# Side-chain swaps in an antibody against a LuxR-type domain

The binder, an antibody Fv, covers a mostly helical surface of an HTH luxR-type domain-containing protein from Bacteroidota, where glutamates and lysines lie among hydrophobic side chains. Every structure here is computed rather than measured, as is every verdict on whether a swap strengthens, weakens or preserves binding.

Target: MEKNKNHTITEREKEVISLIYKGLKYSEIAGCLNISPATVRKHTENIYKKLSAHNKIEAIHKCIEKKIIKI

Starting design: VH: EVQLQESGPGLAKPSQTLSLTCSVTGSSVTSGLWNWIRKFPGNKLEYMGYIDSKGSTYYNPSLKSQISITRDTSKNHYYLQLNSVTTEDTATYYCARGFRHLRLFVVWGTGTTVTVSS VL: DIVLTQSPASLPVSLGQRATISCRASKSISGSWINSLHWYQQKPGQPPKPLIYLTEFRVSGVPARFSGSGSGTDFTLNIHPVEEEDAATYYCQHDLELPVTFGGGTKLEIK

Folding the sequences together gives this model.
């Protein structure tokens, strides 16, 4: 049936959005995951594109709605 | 690479003040959340408290007015002071780095053992 | 304070088998929107090393044979297949509220 998103969120992207939801800033996420801030930004851009989201709040809401982030 | 190393007296007597130092390299103590955790004989871990990037502190209520955590940003150190120790404070003391909103301790020091006995 | 109860306290296991370690919280930790439960491995003479965070995510460099799951009050660390270097004590830790607390530990031994 109809896909409601661009593509499937990867495990790494799920990890990144979960840390964003916890309230970490990009530099903190980079440190936590041992990756560059540029890589964090790239993951975030891909998440927003896949969810057709324009901001953090919208992306988080869509992740919760789709059970990508479990409450 | 962030590294932490504890130093302390090894031995203390009851009623004394225990003072420990955590030396931090690879990051500034003004960036991140800087924690103290201890491991008792019998392998129980206890979270003691933190000092954050702005110098604000949190102390485990179980330690009440015994504990103080401070820092020296010019030396890139932070410190634990535990007043009026008893033999129940015998433990291996660890410093550890985390983040304010995620208390996952991503880097730990090697630990320093303190025995409190008369 | 939230009490975390780990079981078993001691877990002998044969190489190649599955090890399952349980952590039960005295209060639901799902109330923070994400299950804030972390796992650590500690070998003798070493500090604890983080393995799994937020219930399910492997820390960078942790092998895929380690996995975590759970929600609410019941959480599990699985190791499959168990390898010799996995002999260690494993601790769970919650991050719902301060003070954070740790489980009592599970000592994994290779038979």
């Amino acid at each position: 049936m109809e896909k409601n998103k661009n593509h499937t969120i990867t495990e790494r992207e799920k990890e990144v959005i979960s840390l964003i939801y916890k309230g970490l800033k990009y530099s903190e996420i980079a440190g936590c995951l041992n990756i560059s801030p540029a890589t964090v930004r790239k993951h975030t851009e891909n998440i927003y594109k896949k969810l057709s989201a324009h901001n953090k709040i919208e992306a988080i809401h869509k992740c919760i709605e789709k059970k990508i982030i479990k409450i | 690479e962030v590294q932490l190393q504890e130093s302390g007296p090894g031995l203390a007597k009851p009623s004394q003040t225990l003072s420990l130092t955590c030396s931090v390299t690879g990051s500034s103590v003004t960036s991140g959340l800087w924690n103290w955790i201890r491991k008792f004989p019998g392998n129980k871990l206890e979270y003691m408290g933190y000092i954050d990037s702005k110098g604000s502190t949190y102390y485990n209520p179980s330690l009440k007015s015994q504990i103080s955590i401070t820092r020296d940003t010019s030396k890139n150190h932070y410190y634990l002071q535990l007043n009026s120790v008893t033999t129940e404070d015998t433990a291996t003391y660890y410093c550890a780095r985390g983040f304010r909103h995620l208390r996952l301790f991503v880097v730990w020091g090697t630990g320093t053992t303190v025995t409190v006995s008369s | 304070d939230i009490v975390l109860t780990q079981s078993p306290a001691s877990l002998p296991v044969s190489l190649g088998q599955r090890a399952t370690i349980s952590c039960r919280a005295s209060k639901s930790i799902s109330g923070s929107w994400i299950n804030s439960l972390h796992w650590y491995q500690q070998k003798p003479g070493q500090p604890p090393k983080p393995l799994i965070y937020l219930t399910e995510f492997r820390v960078s460099g942790v092998p895929a044979r380690f996995s975590g799951s759970g929600s609410g009050t019941d959480f599990t660390l699985n190791i499959h297949p168990v390898e010799e270097e996995d002999a260690a004590t494993y601790y769970c830790q919650h991050d719902l509220e301060l003070p954070v607390t740790f489980g009592g530990g599970t000592k994994l031994e290779i038979k």

Numbering is sequential along each chain. Binder residues are marked VH or VL, and unmarked residues belong to the target. Initially, VH CDR3 covers G23, L24, E28 and C32, VL CDR1 sits around Y21 and K22, and VL CDR2 lies along K14, E15 and S18. Each round starts from the best design so far, and swaps carry forward only when they improve on it.

1. VL F57R + VL S60F scores below the starting design. In CDR2, VL F57 originally rests on K14, E15 and S18, while VL S60 grazes L33. The variant cannot be placed reliably, but arginine may be a poor substitute for a ring beside positively charged K14.

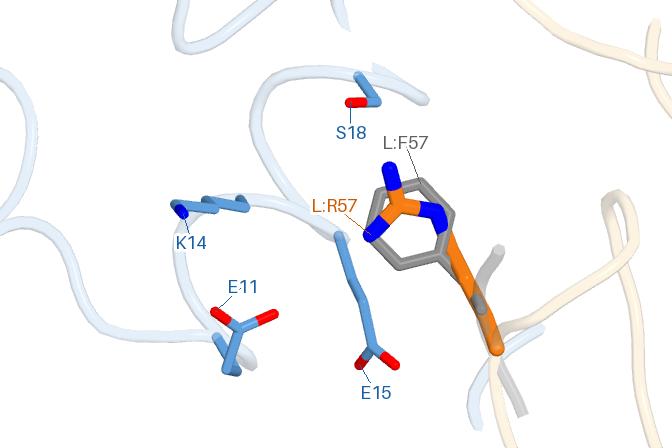
VL F57R near K14, E15 and S18, with the old side chain gray, the new one orange and target residues blue. Only one of the repeated predictions is pictured each time, with dashes for its possible hydrogen bonds; the discussion ignores those that don't recur across predictions.

2. VL I34Y + VL Y53A also scores below the start, with no dependable pose. Before the swaps, VL I34 contacts S18, Y21 and K22, and framework residue VL Y53 hydrogen-bonds to E15 while touching L19 and C32. Alanine cannot supply that bond, though either swap could be responsible.

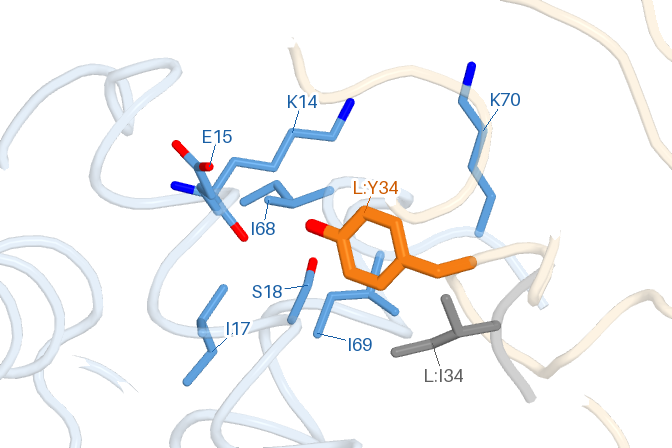
VL I34Y, overlaid on the earlier pose, near I17, S18 and I69.

3. VH H101S + VL R58K scores about level with the start and is not kept. Serine touches G23 as histidine does, and lysine, like arginine, only brushes E15. Neither original side chain appears essential.

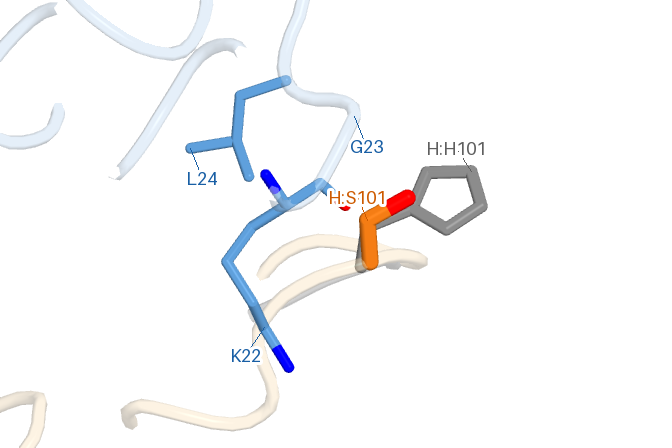
VH H101S beside K22, G23 and L24.

4. VL S36N + VL D95E scores above the start and becomes the best design so far. Asparagine preserves serine's hydrogen bond to K22. In CDR3, glutamate turns aspartate's marginal contact with that lysine into a salt bridge, plausibly because it is one carbon longer. VL W33 also gains contact with I64. Neither swap is tested alone.

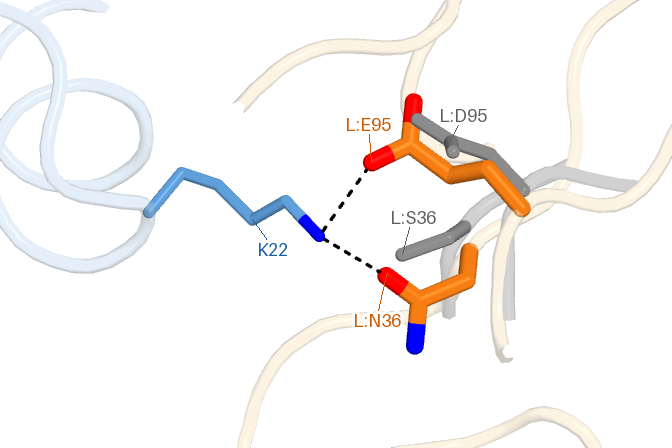
VL S36N + VL D95E around K22.

5. With VH F99W + VL F57S, the variant scores far below the round 4 design. VH F99 had lain against E28 and C32, and the new arrangement is uncertain. Tryptophan may crowd that spot, while serine offers little of the ring's surface along K14 and E15.

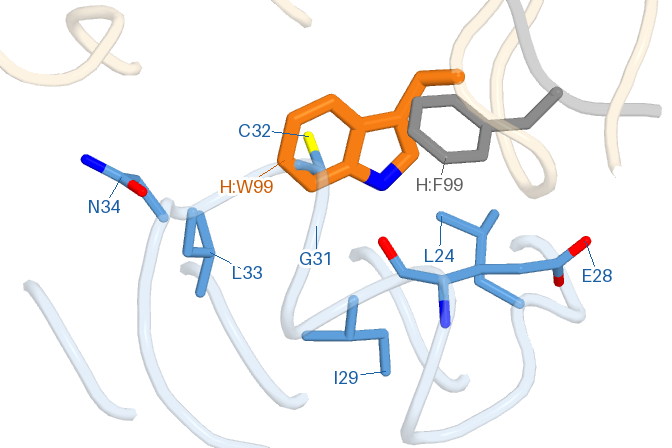
VH F99W, overlaid on the earlier pose, near L24, E28 and C32.

6. VH L102F + VL S60D scores far below the best design so far and yields no reliable pose. Leucine's place against L24 may not accommodate a rigid ring. Alternatively, a charge may be unwelcome where VL S60 skims L33 and N34.

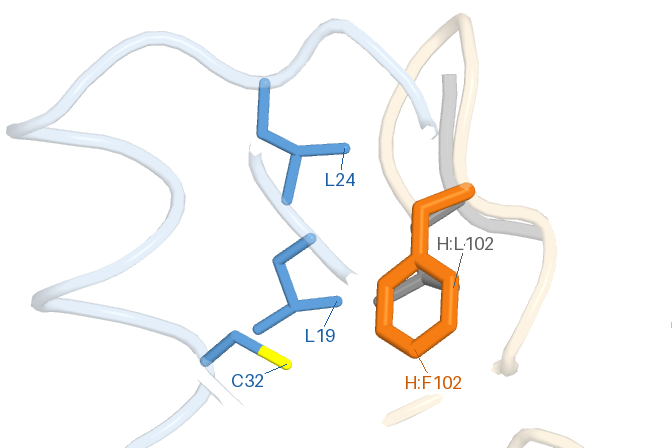
VH L102F beside L19, L24 and C32.

7. The pair VL S32I + VL Y53H lands far below the best design so far. Isoleucine lacks the hydroxyl of VL S32, a residue that hydrogen-bonds to Y21. Histidine is shorter than tyrosine and may fail to reach E15 and L19, although the variant's contacts are unresolved.

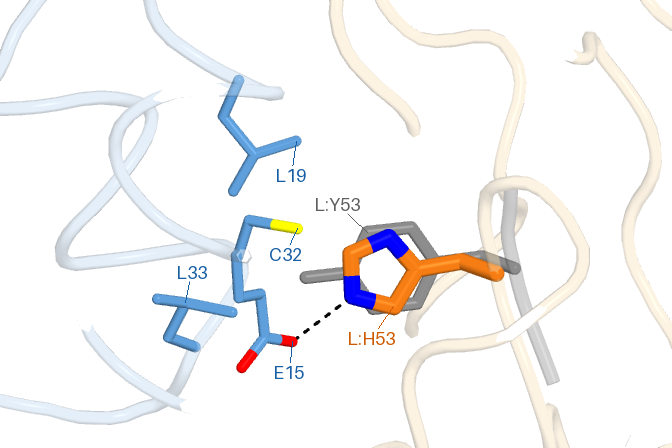
VL Y53H near E15, L19 and C32.

8. VL I34L + VL Y53H + VL L54D scores far below the best design so far, with its position uncertain. Besides repeating the histidine, it changes the branching against S18 and Y21 and removes the leucine resting on K22. Aspartate could in principle pair with that lysine, but any such benefit fails to rescue this combination.

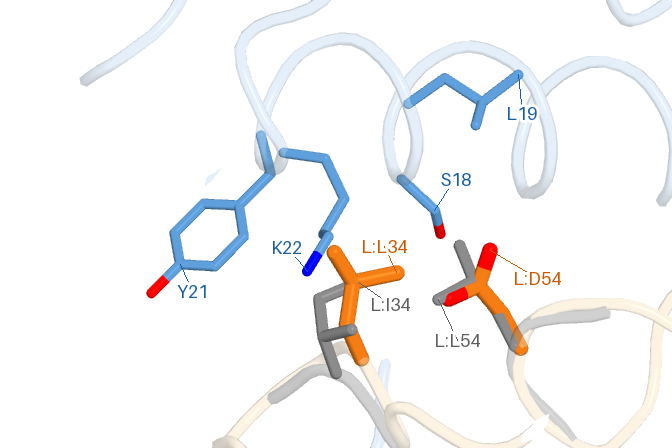
VL I34L + VL L54D, overlaid on the earlier pose, near S18, Y21 and K22.

9. Swapping in VL F57V + VL S60H puts the variant far below the best design so far. No trustworthy pose emerges. Valine is hydrophobic but may be too short to span K14, E15 and S18, and histidine near L33 and N34 could add its own cost.

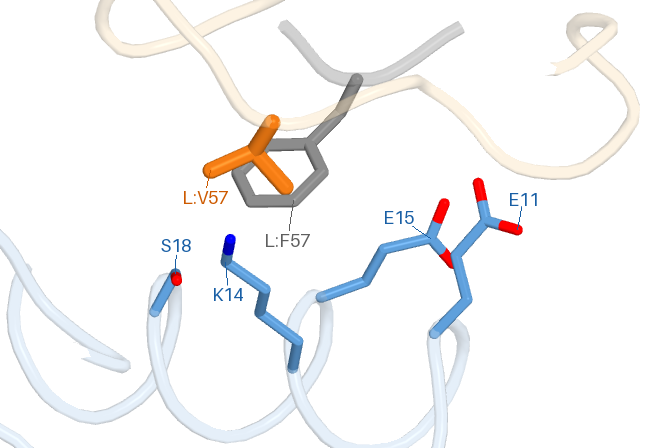
VL F57V near K14, E15 and S18.

10. VH F99Y + VL S32I scores above the round 4 design, and both swaps carry forward. Tyrosine retains the ring's contacts with E28 and C32 and adds a hydrogen bond to the C32 backbone. Isoleucine exchanges the bond to Y21 for glancing contact with Y21 and I64, while VL W33 gains I17 and C63. Since VL S32I is tolerated here, VL Y53H becomes the likelier culprit in round 7.

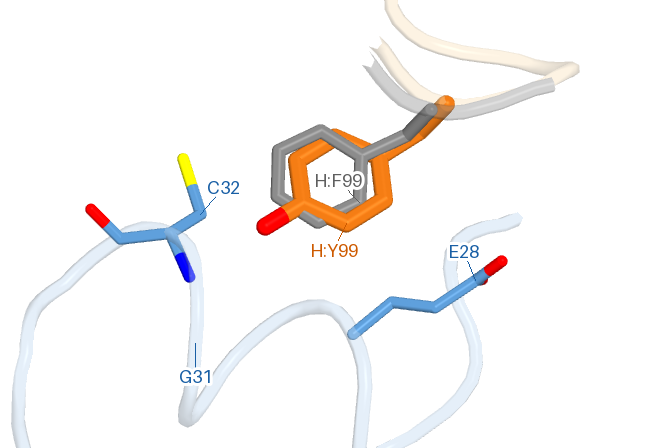
VH F99Y beside E28, G31 and C32.

11. VL L54R + VL S60K scores far below the round 10 design and cannot be placed with confidence. Arginine replaces a nonpolar contact with K22 by a like charge, which may repel it. The effect of lysine near L33 and N34 cannot be separated out.

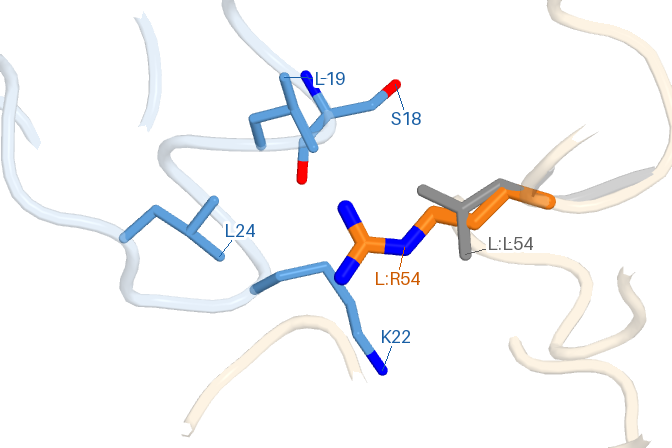
VL L54R, overlaid on the earlier pose, near S18, L19 and K22.

12. With VL Y53W + VL L54G, the design scores far below the best so far and has no clear pose. Tryptophan lacks tyrosine's hydroxyl for bonding to E15, and glycine leaves no side chain against K22. Either loss could matter.

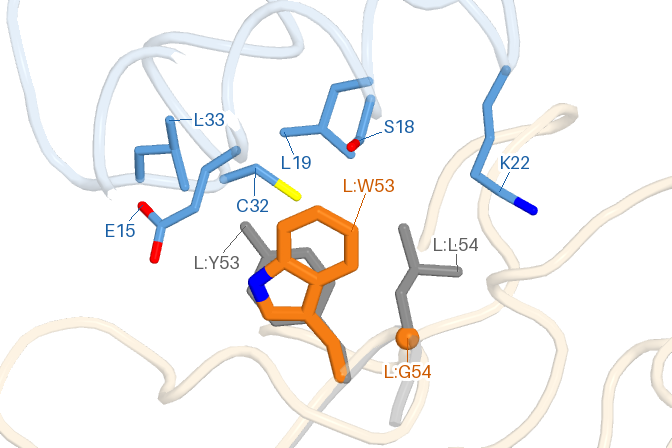
VL Y53W + VL L54G near E15, L19 and K22.

13. VL N36E + VL S60R scores below the best design so far. Glutamate converts the hydrogen bond with K22 into a salt bridge, and arginine settles against N34. Meanwhile, VL W33 gains a hydrogen bond to Y21 but loses I17 and C63. That lost packing may outweigh the new polar contacts, especially as VL E95 already pairs with K22.

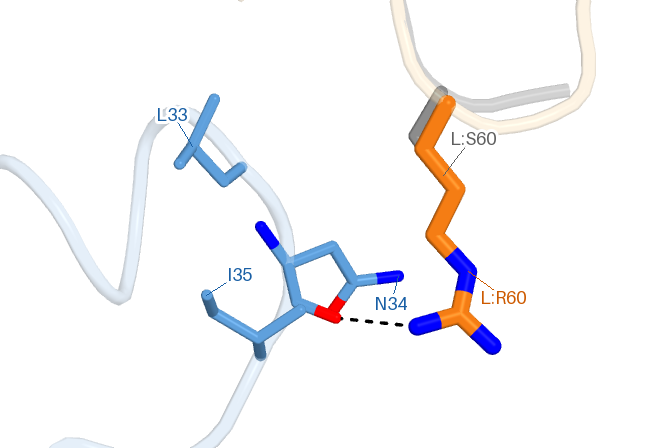
VL S60R beside L33, N34 and I35.

14. VH G98S + VH V106Q + VL G31R scores far above the round 10 design, and all three are kept. Their own contacts do not explain this: none touches the target steadily before, and afterward only VH Q106 grazes C32. The effect may come through loop shape. VH Y99 gains a hydrogen bond to the E28 backbone, VL W33 gains one to S18, and VL I32 closes onto Y21, although VL F57 loses S18.

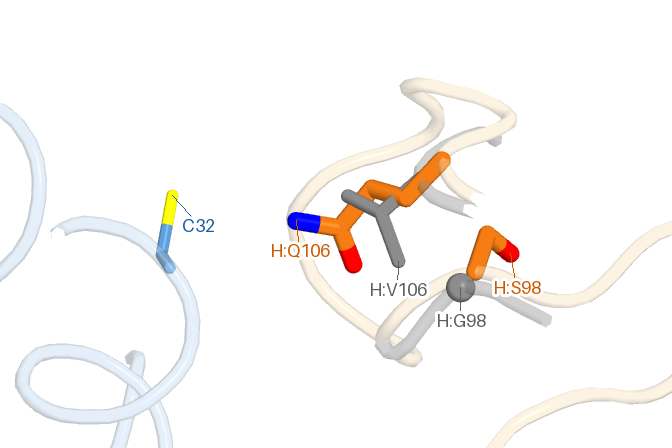
VH G98S + VH V106Q shown with C32.

15. VL I32W + VL I34W + VL F57W scores far below the round 14 design. VL W32 leaves Y21 and I64 and only brushes I71, VL W34 trades S18 for K22, and VL W57 adds E11. Despite some new contacts elsewhere, VH Y99 loses L24 and its bond to E28, and VL W33 loses I17. The added bulk seems to displace well-seated residues.

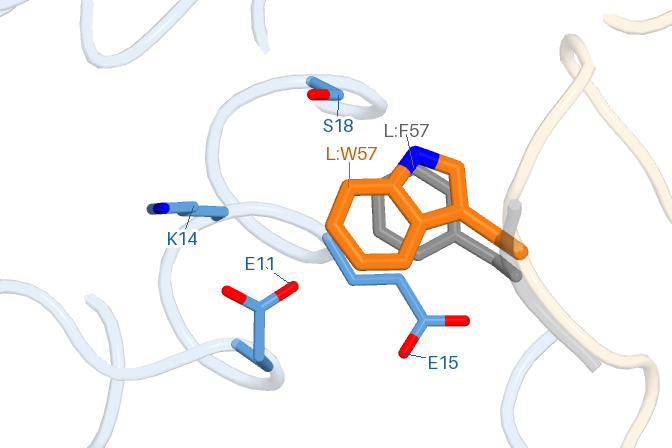
VL F57W near E11, K14 and E15.

The best design overall comes from round 14. It carries VH G98S + VH F99Y + VH V106Q and VL G31R + VL S32I + VL S36N + VL D95E, scores far above the start, and has a confidently predicted interface.

Final design: VH: EVQLQESGPGLAKPSQTLSLTCSVTGSSVTSGLWNWIRKFPGNKLEYMGYIDSKGSTYYNPSLKSQISITRDTSKNHYYLQLNSVTTEDTATYYCARSYRHLRLFQVWGTGTTVTVSS VL: DIVLTQSPASLPVSLGQRATISCRASKSISRIWINNLHWYQQKPGQPPKPLIYLTEFRVSGVPARFSGSGSGTDFTLNIHPVEEEDAATYYCQHELELPVTFGGGTKLEIK

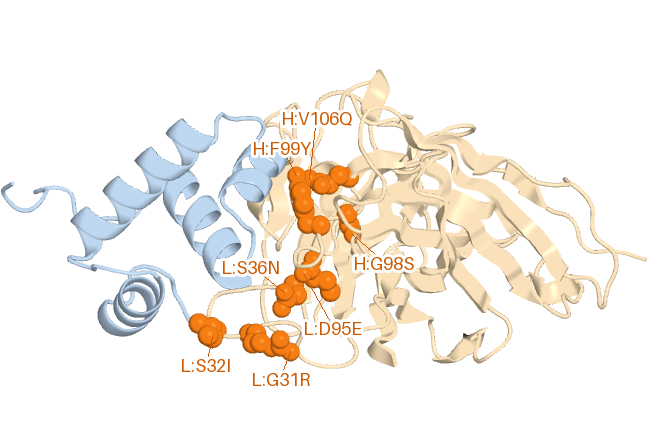
The final complex, with the target pale blue, the binder pale orange and side chains that differ from the start as orange spheres.

On this target, the predictions favor tyrosine at VH 99, with its ring on L24, E28 and C32 and hydrogen bonds to the backbone, and leucine at VH 102 against L19 and L24. They favor VL W33 among I17, Y21, C63, I69 and I71, flanked by isoleucines. K22 is best met by a neutral hydrogen-bonding group at VL 36, glutamate at VL 95 and leucine at VL 54. Along K14 and E15, VL Y53 and VL F57 supply aromatic surface, with the tyrosine bonding to E15 and VL E56 pairing with K14. VH S98, VH Q106 and VL R31 are favored as a group, despite little direct contact.

The predictions argue against replacing VL Y53, VL L54 or VL F57, enlarging VL S60, or crowding the interface with extra tryptophans, though each warning rests on combined swaps.